# Designing a nanobody against ribosomal protein S8

A phenylalanine on a β-strand marks this site on 30S ribosomal protein S8. Two glutamates lie further along the chain, and a neighbouring helix offers an isoleucine among polar and charged side chains.

The target sequence: MRHDILADVLSSLRNADHVGKKETITPASKLAKEILIILQKNEYIGNFELVENRKGNMFKIELFGKINKCGVIKPRFSVKADGYERFERRFLPSSGVGMLIVSTSKGILPFTEAKKLNIGGKLLAFIY

The starting nanobody: QVQLVETGGGLVQTGGSLRLSCKASGRTDLILRMGWFRQAPGKERDFVAKILTFAPRTTYADSVKGRFTISRDNASNMVYLLMNNLKPEDTAVYYCAAMRSVSLRSRNPEAWSYWGQGTQVTVSS

A model of the two together, with the target as the first chain:
Amino acid sequence: MRHDILADVLSSLRNADHVGKKETITPASKLAKEILIILQKNEYIGNFELVENRKGNMFKIELFGKINKCGVIKPRFSVKADGYERFERRFLPSSGVGMLIVSTSKGILPFTEAKKLNIGGKLLAFIY
Amino acid sequence: QVQLVETGGGLVQTGGSLRLSCKASGRTDLILRMGWFRQAPGKERDFVAKILTFAPRTTYADSVKGRFTISRDNASNMVYLLMNNLKPEDTAVYYCAAMRSVSLRSRNPEAWSYWGQGTQVTVSS
């Protein structure tokens, strides 16, 4: 079994939000902050801030109880610009609900933005 | 602790341009957002523009949208405010600010942790 920081971040978000916590603290990383911006923009989380502890920088993340489920996608499936729909059906509960997060040549984006730009990428995570 | 130093203010005629600069030093690794506020005499400190330090995401007050541009240079820890088509109502002390959060209330001055001393911009008729 392999751990990564994104999996830890998303697991902490899901677990803390599920039990009604108002905030959670996760490891900070470059990838994590780009994903947190997307989650905030889509109203899954509130404010987040860098805090310092003995083991490095962490994120303190405000929670709203809006996360039903989230997780990393493993393996990071490659997807063409016209191939998002099969993964939408696989990981999301219905069309138009939730989002896939994709690493693309234009940066990390929700899959709906990647589709509008007609670009593919590698799937990172889902959330609904 | 973060220190912010603004430069570039001055006197300019209506329709003119200025570029403000803000140099960040100290624990800049903790800063997630930088921005500009301004304060005219007798008024509260008002939001002007903000930018994330790790992505090219910018937001502007409606009164400056289309005329002002915020940008940053990662290599130098500099944030700039290019002000075009200046009007007398833009006259104010301009403050650089920084925060270690991405806050939904970031238009509110009270959400920001670090402030420069300000630079005067005066736009004459």
């Amino acid at each position: 079994m392999r751990h990564d920081i994104l999996a830890d971040v998303l697991s902490s978000l899901r677990n803390a939000d599920h039990v009604g916590k108002k905030e959670t603290i996760t490891p900070a990383s470059k990838l994590a902050k780009e994903i947190l911006i997307i989650l905030q923009k889509n109203e899954y989380i509130g404010n987040f801030e860098l805090v310092e502890n003995r083991k490095g920088n962490m994120f303190k993340i405000e929670l709203f109880g809006k996360i039903n489920k989230c997780g990393v996608i493993k393996p990071r499936f490659s997807v063409k610009a016209d191939g998002y729909e099969r993964f939408e059906r696989r990981f999301l509960p219905s069309s138009g609900v939730g989002m896939l997060i994709v690493s693309t040549s234009k940066g990390i984006l929700p899959f709906t933005e990647a589709k509008k730009l007609n670009i593919g990428g590698k799937l990172l995570a889902f959330i609904y | 602790q973060v220190q912010l130093v603004e430069t570039g203010g001055g006197l300019v005629q209506t329709g003119g341009s200025l570029r403000l600069s803000c140099k960040a030093s100290g624990r800049t690794d903790l800063i997630l957002r930088m921005g500009w506020f301004r304060q005219a005499p007798g008024k509260e400190r008002d939001f002007v523009a903000k930018i994330l330090t790790f992505a090219p995401r910018t937001t502007y007050a409606d009164s400056v949208k289309g005329r002002f541009t915020i940008s940053r240079d990662n290599a130098s820890n500099m944030v700039y405010l290019l002000m075009n088509n200046l009007k007398p109502e833009d006259t104010a002390v301009y403050y650089c600010a920084a925060m270690r959060s991405v806050s939904l209330r970031s238009r509110n001055p009270e959400a920001w942790s670090y402030w420069g001393q300000g630079t005067q911009v005066t736009v004459s008729s």

Every structure and binding outcome here is computed, and none is measured. Numbering is sequential along each chain and follows no antibody scheme. Each trial changes the working design, the best nanobody so far, and is carried forward only where stated.

At the start, the nanobody's CDR3 loop makes backbone hydrogen bonds with target Phe48 and Leu50. CDR1 lies against the same strand, and CDR2 meets the helix.

## The strand and its neighbouring helix

Leu30 in CDR1 grazes target Leu50 and Asn57, while Leu104 in CDR3 rests on target Gln40, Gly46 and Phe64 and makes a backbone hydrogen bond to Asn47. Is Leu30Ile+Leu104Ile a tighter or a looser binder? Far looser, by prediction, with no reliable pose. Isoleucine branches closer to the backbone and may fit poorly, but either change could be responsible.

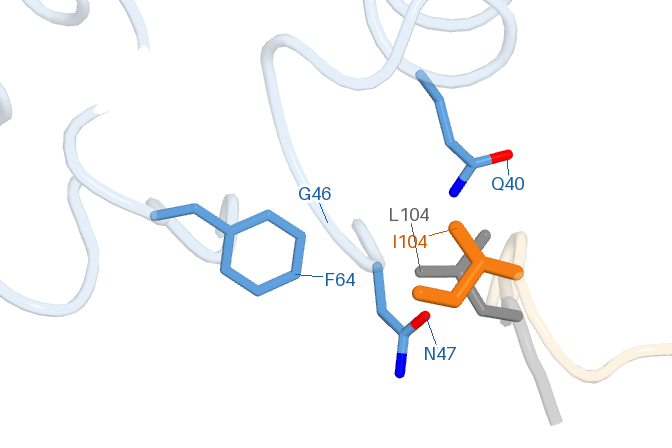
Leu104Ile is shown beside target Gln40, Gly46, Asn47 and Phe64, with the old side chain gray, the new one orange and target residues blue. Throughout, dashed lines are the polar contacts of just the one model drawn; the text goes by what most predictions agree on, which may be fewer bonds.

Arg57 in CDR2 sits near the likewise positive target Lys41, and Ser103 in CDR3 brushes target Asn47. Does Arg57Ile+Ser103Asn give better affinity? Yes, predicted affinity improves, and both changes enter the working design. Ile57 lightly touches target Ile37, and Asn103 packs against target Asn47. Relief of repulsion, fuller packing or both may explain the gain.

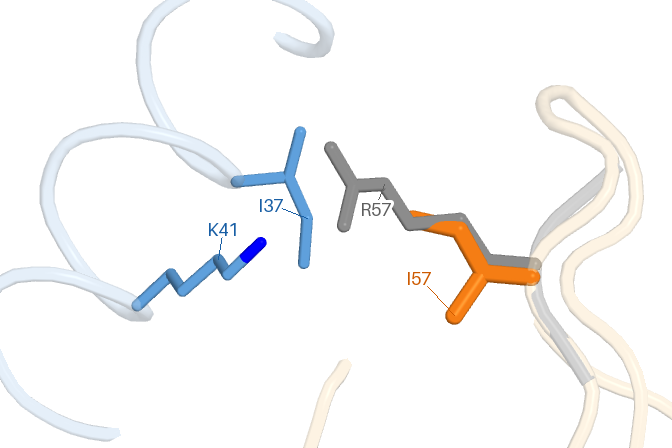
Arg57Ile is shown with target Ile37 and Lys41.

Met34 in CDR1 has no stable target contact, and Ile57 has only its light touch on target Ile37. Is Met34Ala+Ile57Ser affinity-enhancing, affinity-reducing or neutral? About neutral, as modelled. Neither new residue holds a contact, which suggests that the isoleucine's touch contributes little.

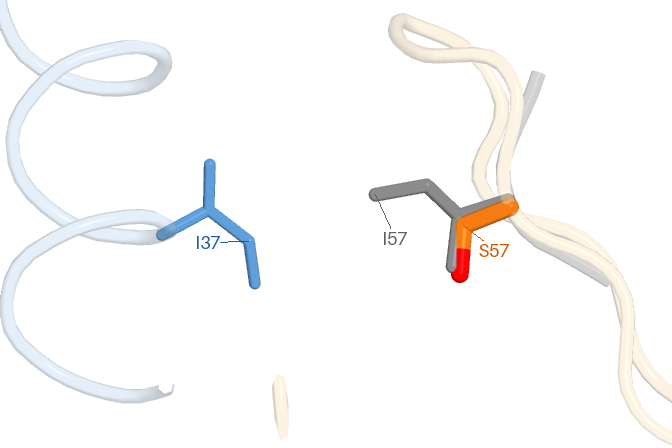
Ile57Ser is shown with target Ile37.

## The strand's acidic side chains and backbone

In the working design, Arg27 in CDR1 forms a salt bridge with target Glu52. Arg100 in CDR3 forms another with target Glu49 and pairs with the backbone of Leu50. What's the verdict on Arg27His+Arg100Glu? Unfavourable, with far weaker predicted binding. Both bridges vanish, although the backbone bond survives and binder Leu30 settles against target Leu50 and Glu52. Placing a negative charge near target Glu49 is a plausible cause, though it is not tested alone.

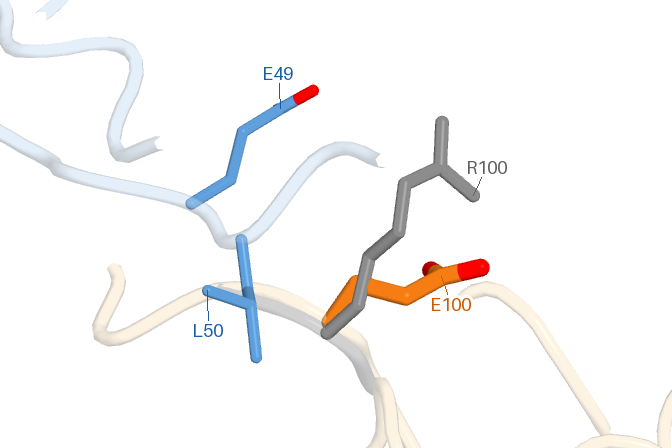
Arg100Glu is shown with target Glu49 and Leu50.

Val102 in CDR3 lies against target Phe48 and makes backbone hydrogen bonds with it and Gln40, while Arg27 pairs with target Glu52. How does Arg27Pro+Val102Gln fare? Far worse in the prediction, which yields no dependable pose. Polar glutamine may suit the aromatic surface poorly, and proline may distort CDR1.

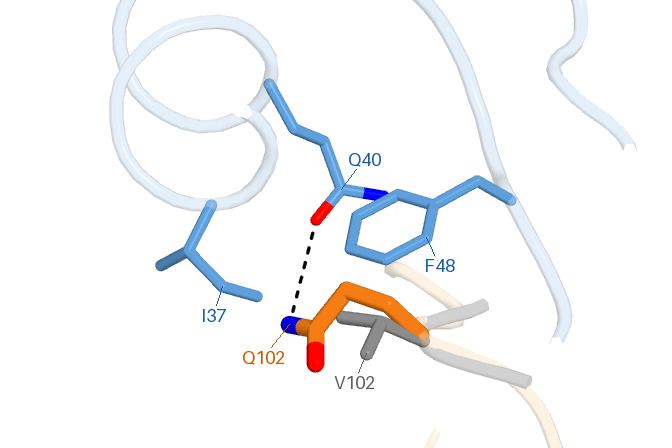
Val102Gln is shown with target Ile37, Gln40 and Phe48.

Asp29 in CDR1 hydrogen-bonds to target Asn57, and its neighbour Leu30 skims target Leu50 and Asn57. Does Asp29Tyr+Leu30Asn bind more tightly or more loosely? It is expected to bind far more loosely. Tyr29 packs and hydrogen-bonds with target Glu52, and Asn30 meets target Leu50, but binder Leu32 loses its packing on target Phe48. The new contacts apparently cannot replace those lost.

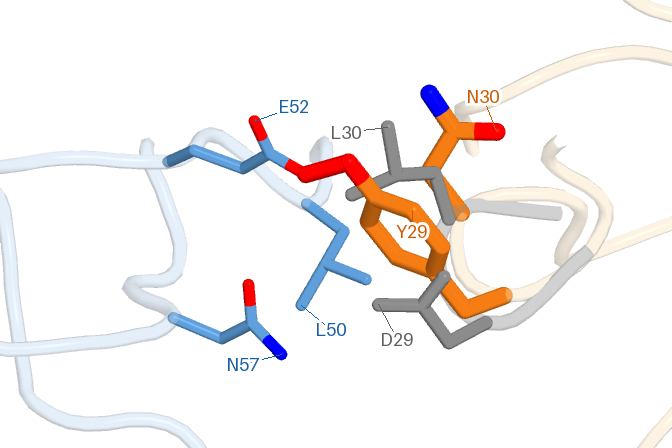
Asp29Tyr+Leu30Asn is shown with target Leu50, Glu52 and Asn57.

## Where CDR3 follows the strand

Binder Leu104 covers target Gln40 and Gly46 and bonds to Asn47. Does Leu104Gly improve affinity? No, computed affinity is poorer. Glycine keeps only a faint contact with target Asn47, so the likely cost is lost packing, perhaps along with a floppier loop.

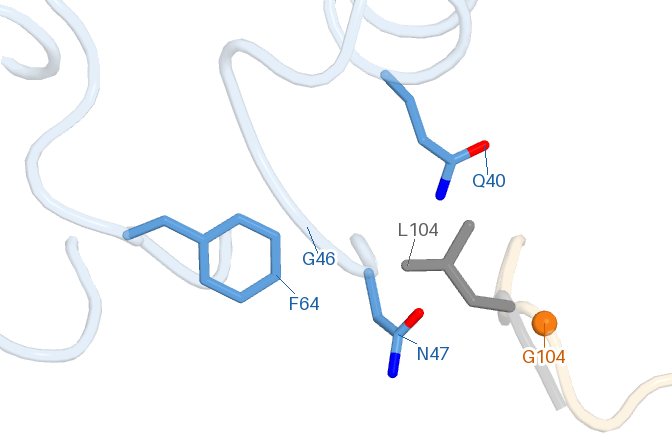
Leu104Gly is shown with target Gln40, Gly46, Asn47 and Phe64.

Ser101 sits against target Glu49, between the CDR3 residues that pair with the strand. Does Ser101Ile enhance affinity, reduce it or leave it alone? It sharply reduces predicted affinity, and no convincing pose remains. A bulky nonpolar side chain here may keep the two backbones apart.

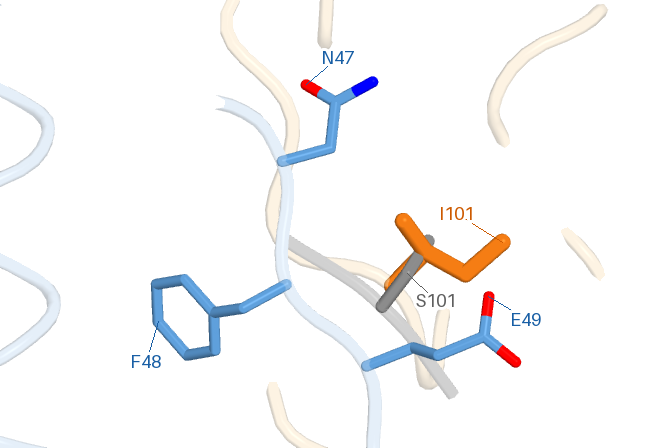
Ser101Ile is shown with target Asn47, Phe48 and Glu49.

With binder Leu30 just reaching target Leu50 and Asn57, and binder Ser101 against target Glu49, what's the verdict on Leu30Tyr+Ser101Leu? Strongly unfavourable for modelled binding, and the nanobody cannot be placed with confidence. This fits crowding at position 101, although the tyrosine may contribute.

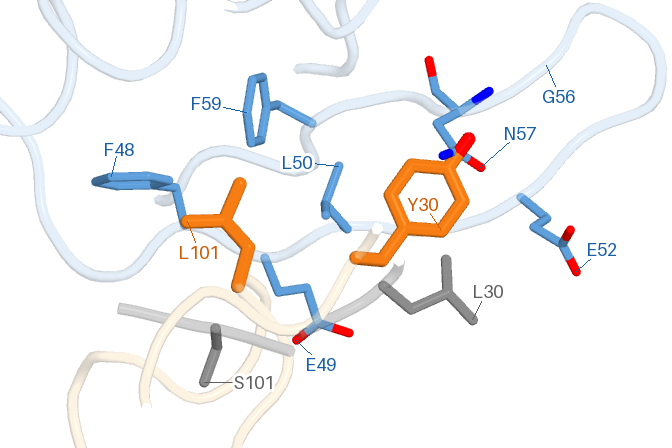
Leu30Tyr+Ser101Leu is laid onto the earlier design's pose, near target residues including Phe48, Glu49, Leu50 and Asn57.

Binder Arg100 bridges to target Glu49, and binder Asn103 leans on target Asn47. How does Arg100Lys+Asn103Thr compare with the working design? It is predicted to fare worse. Lys100 keeps the backbone bond to target Leu50 but loses the bridge, Thr103 still meets target Asn47, and binder Leu30 gains packing on target Glu52. Arginine's reach and forked tip may matter beyond its charge, but threonine could share the blame.

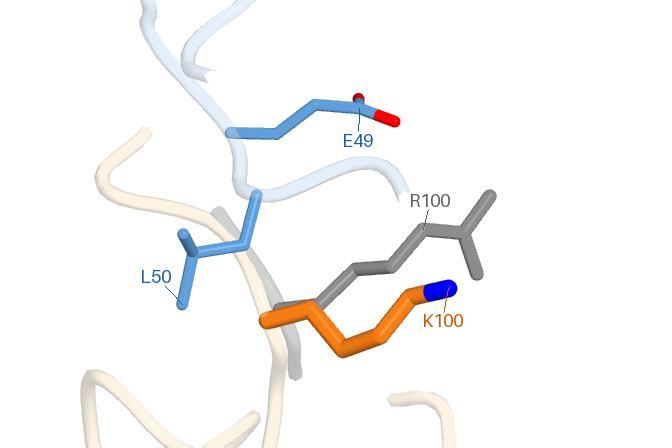
Arg100Lys is shown with target Glu49 and Leu50.

Binder Val102 nestles against target Phe48, whereas binder Leu30 hardly reaches target Leu50 and Asn57. Is Leu30Ser+Val102Tyr a tighter or a looser binder? Much looser, as computed, with no trustworthy pose. Tyrosine may be too large for the space between strand and helix, though serine's effect cannot be separated out.

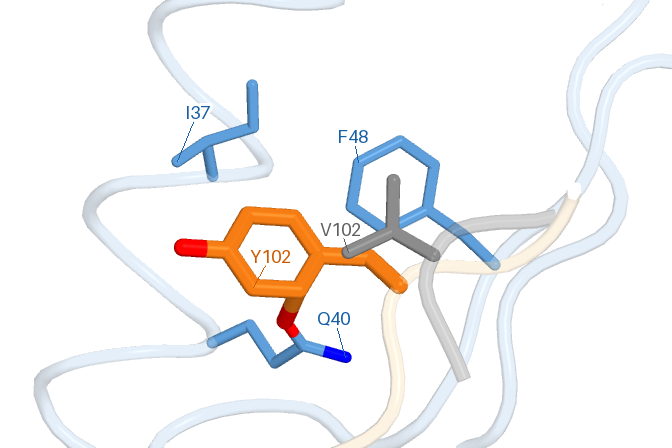
Val102Tyr is shown with target Ile37, Gln40 and Phe48.

## The helix and the outskirts of the site

Ala55 in CDR2 makes no lasting contact with the target. Does Ala55Leu give better affinity? Yes, better predicted affinity, and it joins the working design. Leu55 packs against Glu34 on the target helix. Even glutamate has a nonpolar stem, and the longer side chain probably helps by covering it.

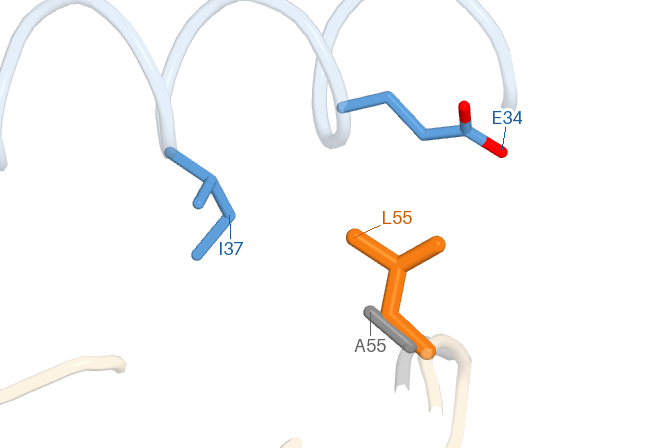
Ala55Leu is shown with target Glu34 and Ile37.

Pro109 and Ala111 lie later in CDR3, and neither holds a target contact. Is Pro109Ala+Ala111Val affinity-enhancing, affinity-reducing or neutral? Affinity-enhancing in the prediction, so both changes are carried forward. The new residues also stay clear of the target, and contacts do not explain the gain.

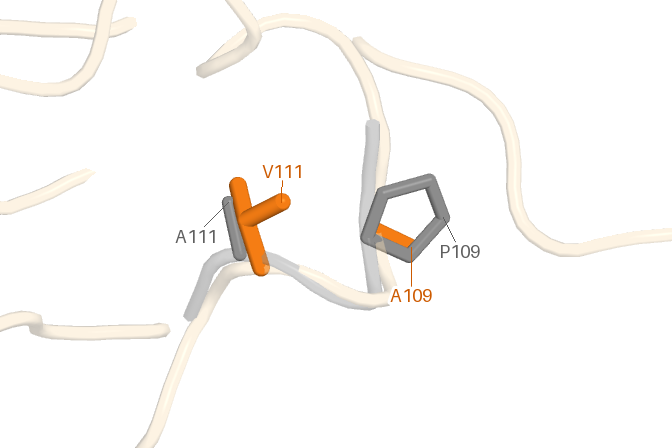
Pro109Ala+Ala111Val is shown with no target residue near enough to draw.

Binder Leu55 now rests on target Glu34, and binder Leu104 on target Gln40 and Gly46. What's the verdict on Leu55Tyr+Leu104Asn? Unfavourable, with far weaker binding expected. Tyr55 packs against target Ile37 and hydrogen-bonds to the backbone of target Ile108. Asn104 keeps the backbone bond to target Asn47 but loses the packing. As with glycine at 104, that loss probably hurts, and the tyrosine may add to it.

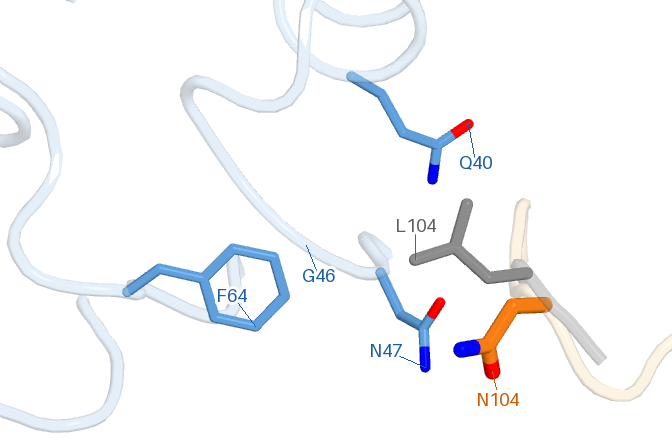
Leu104Asn is shown with target Gln40, Gly46, Asn47 and Phe64.

## CDR1 and CDR3 on the strand

Binder Arg27 still forms its salt bridge with target Glu52. How does Arg27Thr fare? About equally, by prediction, and the working design keeps arginine. Thr27 has no stable contact, while binder Leu30 gains packing on target Leu50. The bridge seems dispensable, perhaps because water competes for it or the new packing compensates.

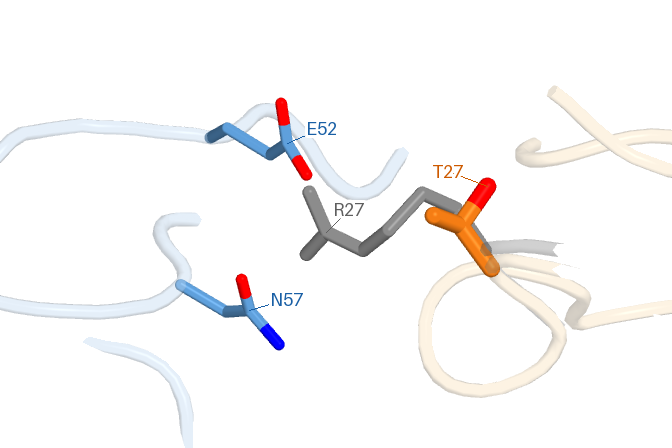
Arg27Thr is shown with target Glu52 and Asn57.

In the working design, Leu30 now lies against target Glu52, and Asn103 against target Asn47. Does Leu30Tyr+Asn103Lys give better affinity? No, modelled affinity is far poorer. The pose shifts, leaving Tyr30 only grazing target Leu50 and Lys103 only grazing target Asn47. Either longer side chain could be displacing the nanobody.

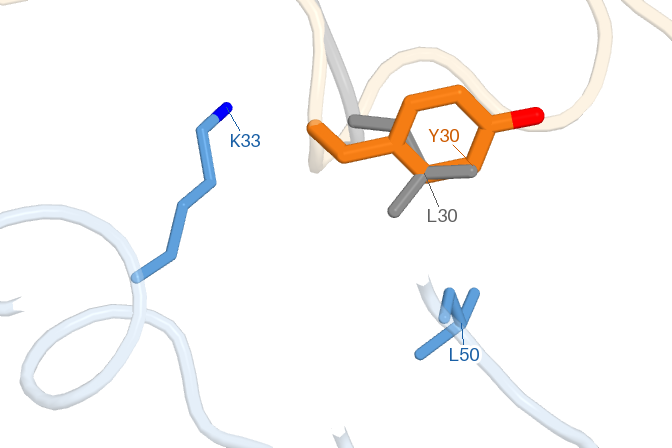
Leu30Tyr is shown with target Lys33 and Leu50, the old binder laid onto the new pose.

Binder Ser101 meets target Glu49, while binder Val102 packs against target Ile37 and Phe48 and makes backbone bonds with Gln40 and Phe48. Does Ser101Ile+Val102Thr enhance affinity, reduce it or leave it unchanged? It greatly reduces predicted affinity, and the pose becomes uncertain. Ser101Ile does this alone, so the trial says little about threonine.

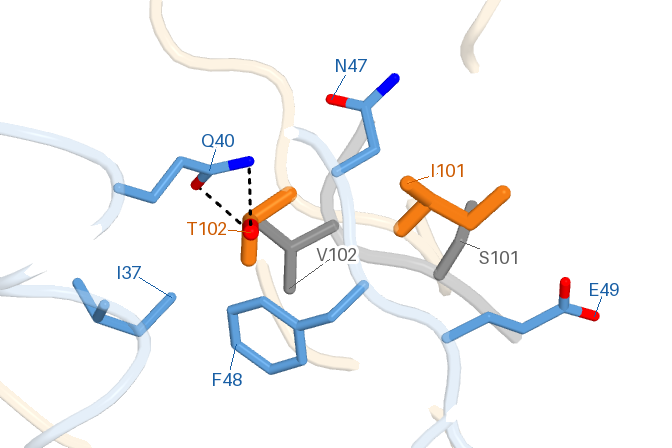
Ser101Ile+Val102Thr is shown with target Ile37, Gln40, Asn47, Phe48 and Glu49.

## The interface as a whole

The best design carries Ala55Leu+Arg57Ile+Ser103Asn+Pro109Ala+Ala111Val and is predicted to bind far better than the start, with a confidently modelled interface.

Its sequence: QVQLVETGGGLVQTGGSLRLSCKASGRTDLILRMGWFRQAPGKERDFVAKILTFLPITTYADSVKGRFTISRDNASNMVYLLMNNLKPEDTAVYYCAAMRSVNLRSRNAEVWSYWGQGTQVTVSS

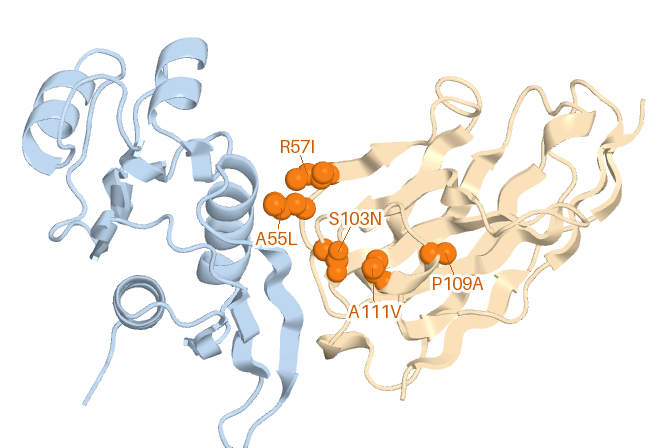
The final complex is shown with the target pale blue, the binder pale orange and side chains that differ from the start as orange spheres.

The predictions favor a binder whose CDR3 pairs with the target backbone at Phe48 and Leu50. The clearest side-chain preferences, each supported by a single change, are small serine at binder position 101, leucine at 104 to cover target Gln40 and Gly46, and leucine at 55 to reach target Glu34.

Paired changes more tentatively favor compact, nonpolar valine at binder position 102, asparagine at 103 and an uncharged residue at 57. They also favor arginine at 100, although its salt bridge is not a steady feature of the final model. Binder Leu32 on the strand, and Leu52 and Phe54 on the helix, supply nonpolar packing that no trial substitutes. Position 27 tolerates threonine, and Ala109 with Val111 helps for reasons the contacts do not reveal.

The predictions argue against bulk at binder position 101 and lost packing at 104. With less certainty, they disfavor negative charge at 100, large side chains at 102 and replacement of Leu30, which is only ever changed alongside another residue.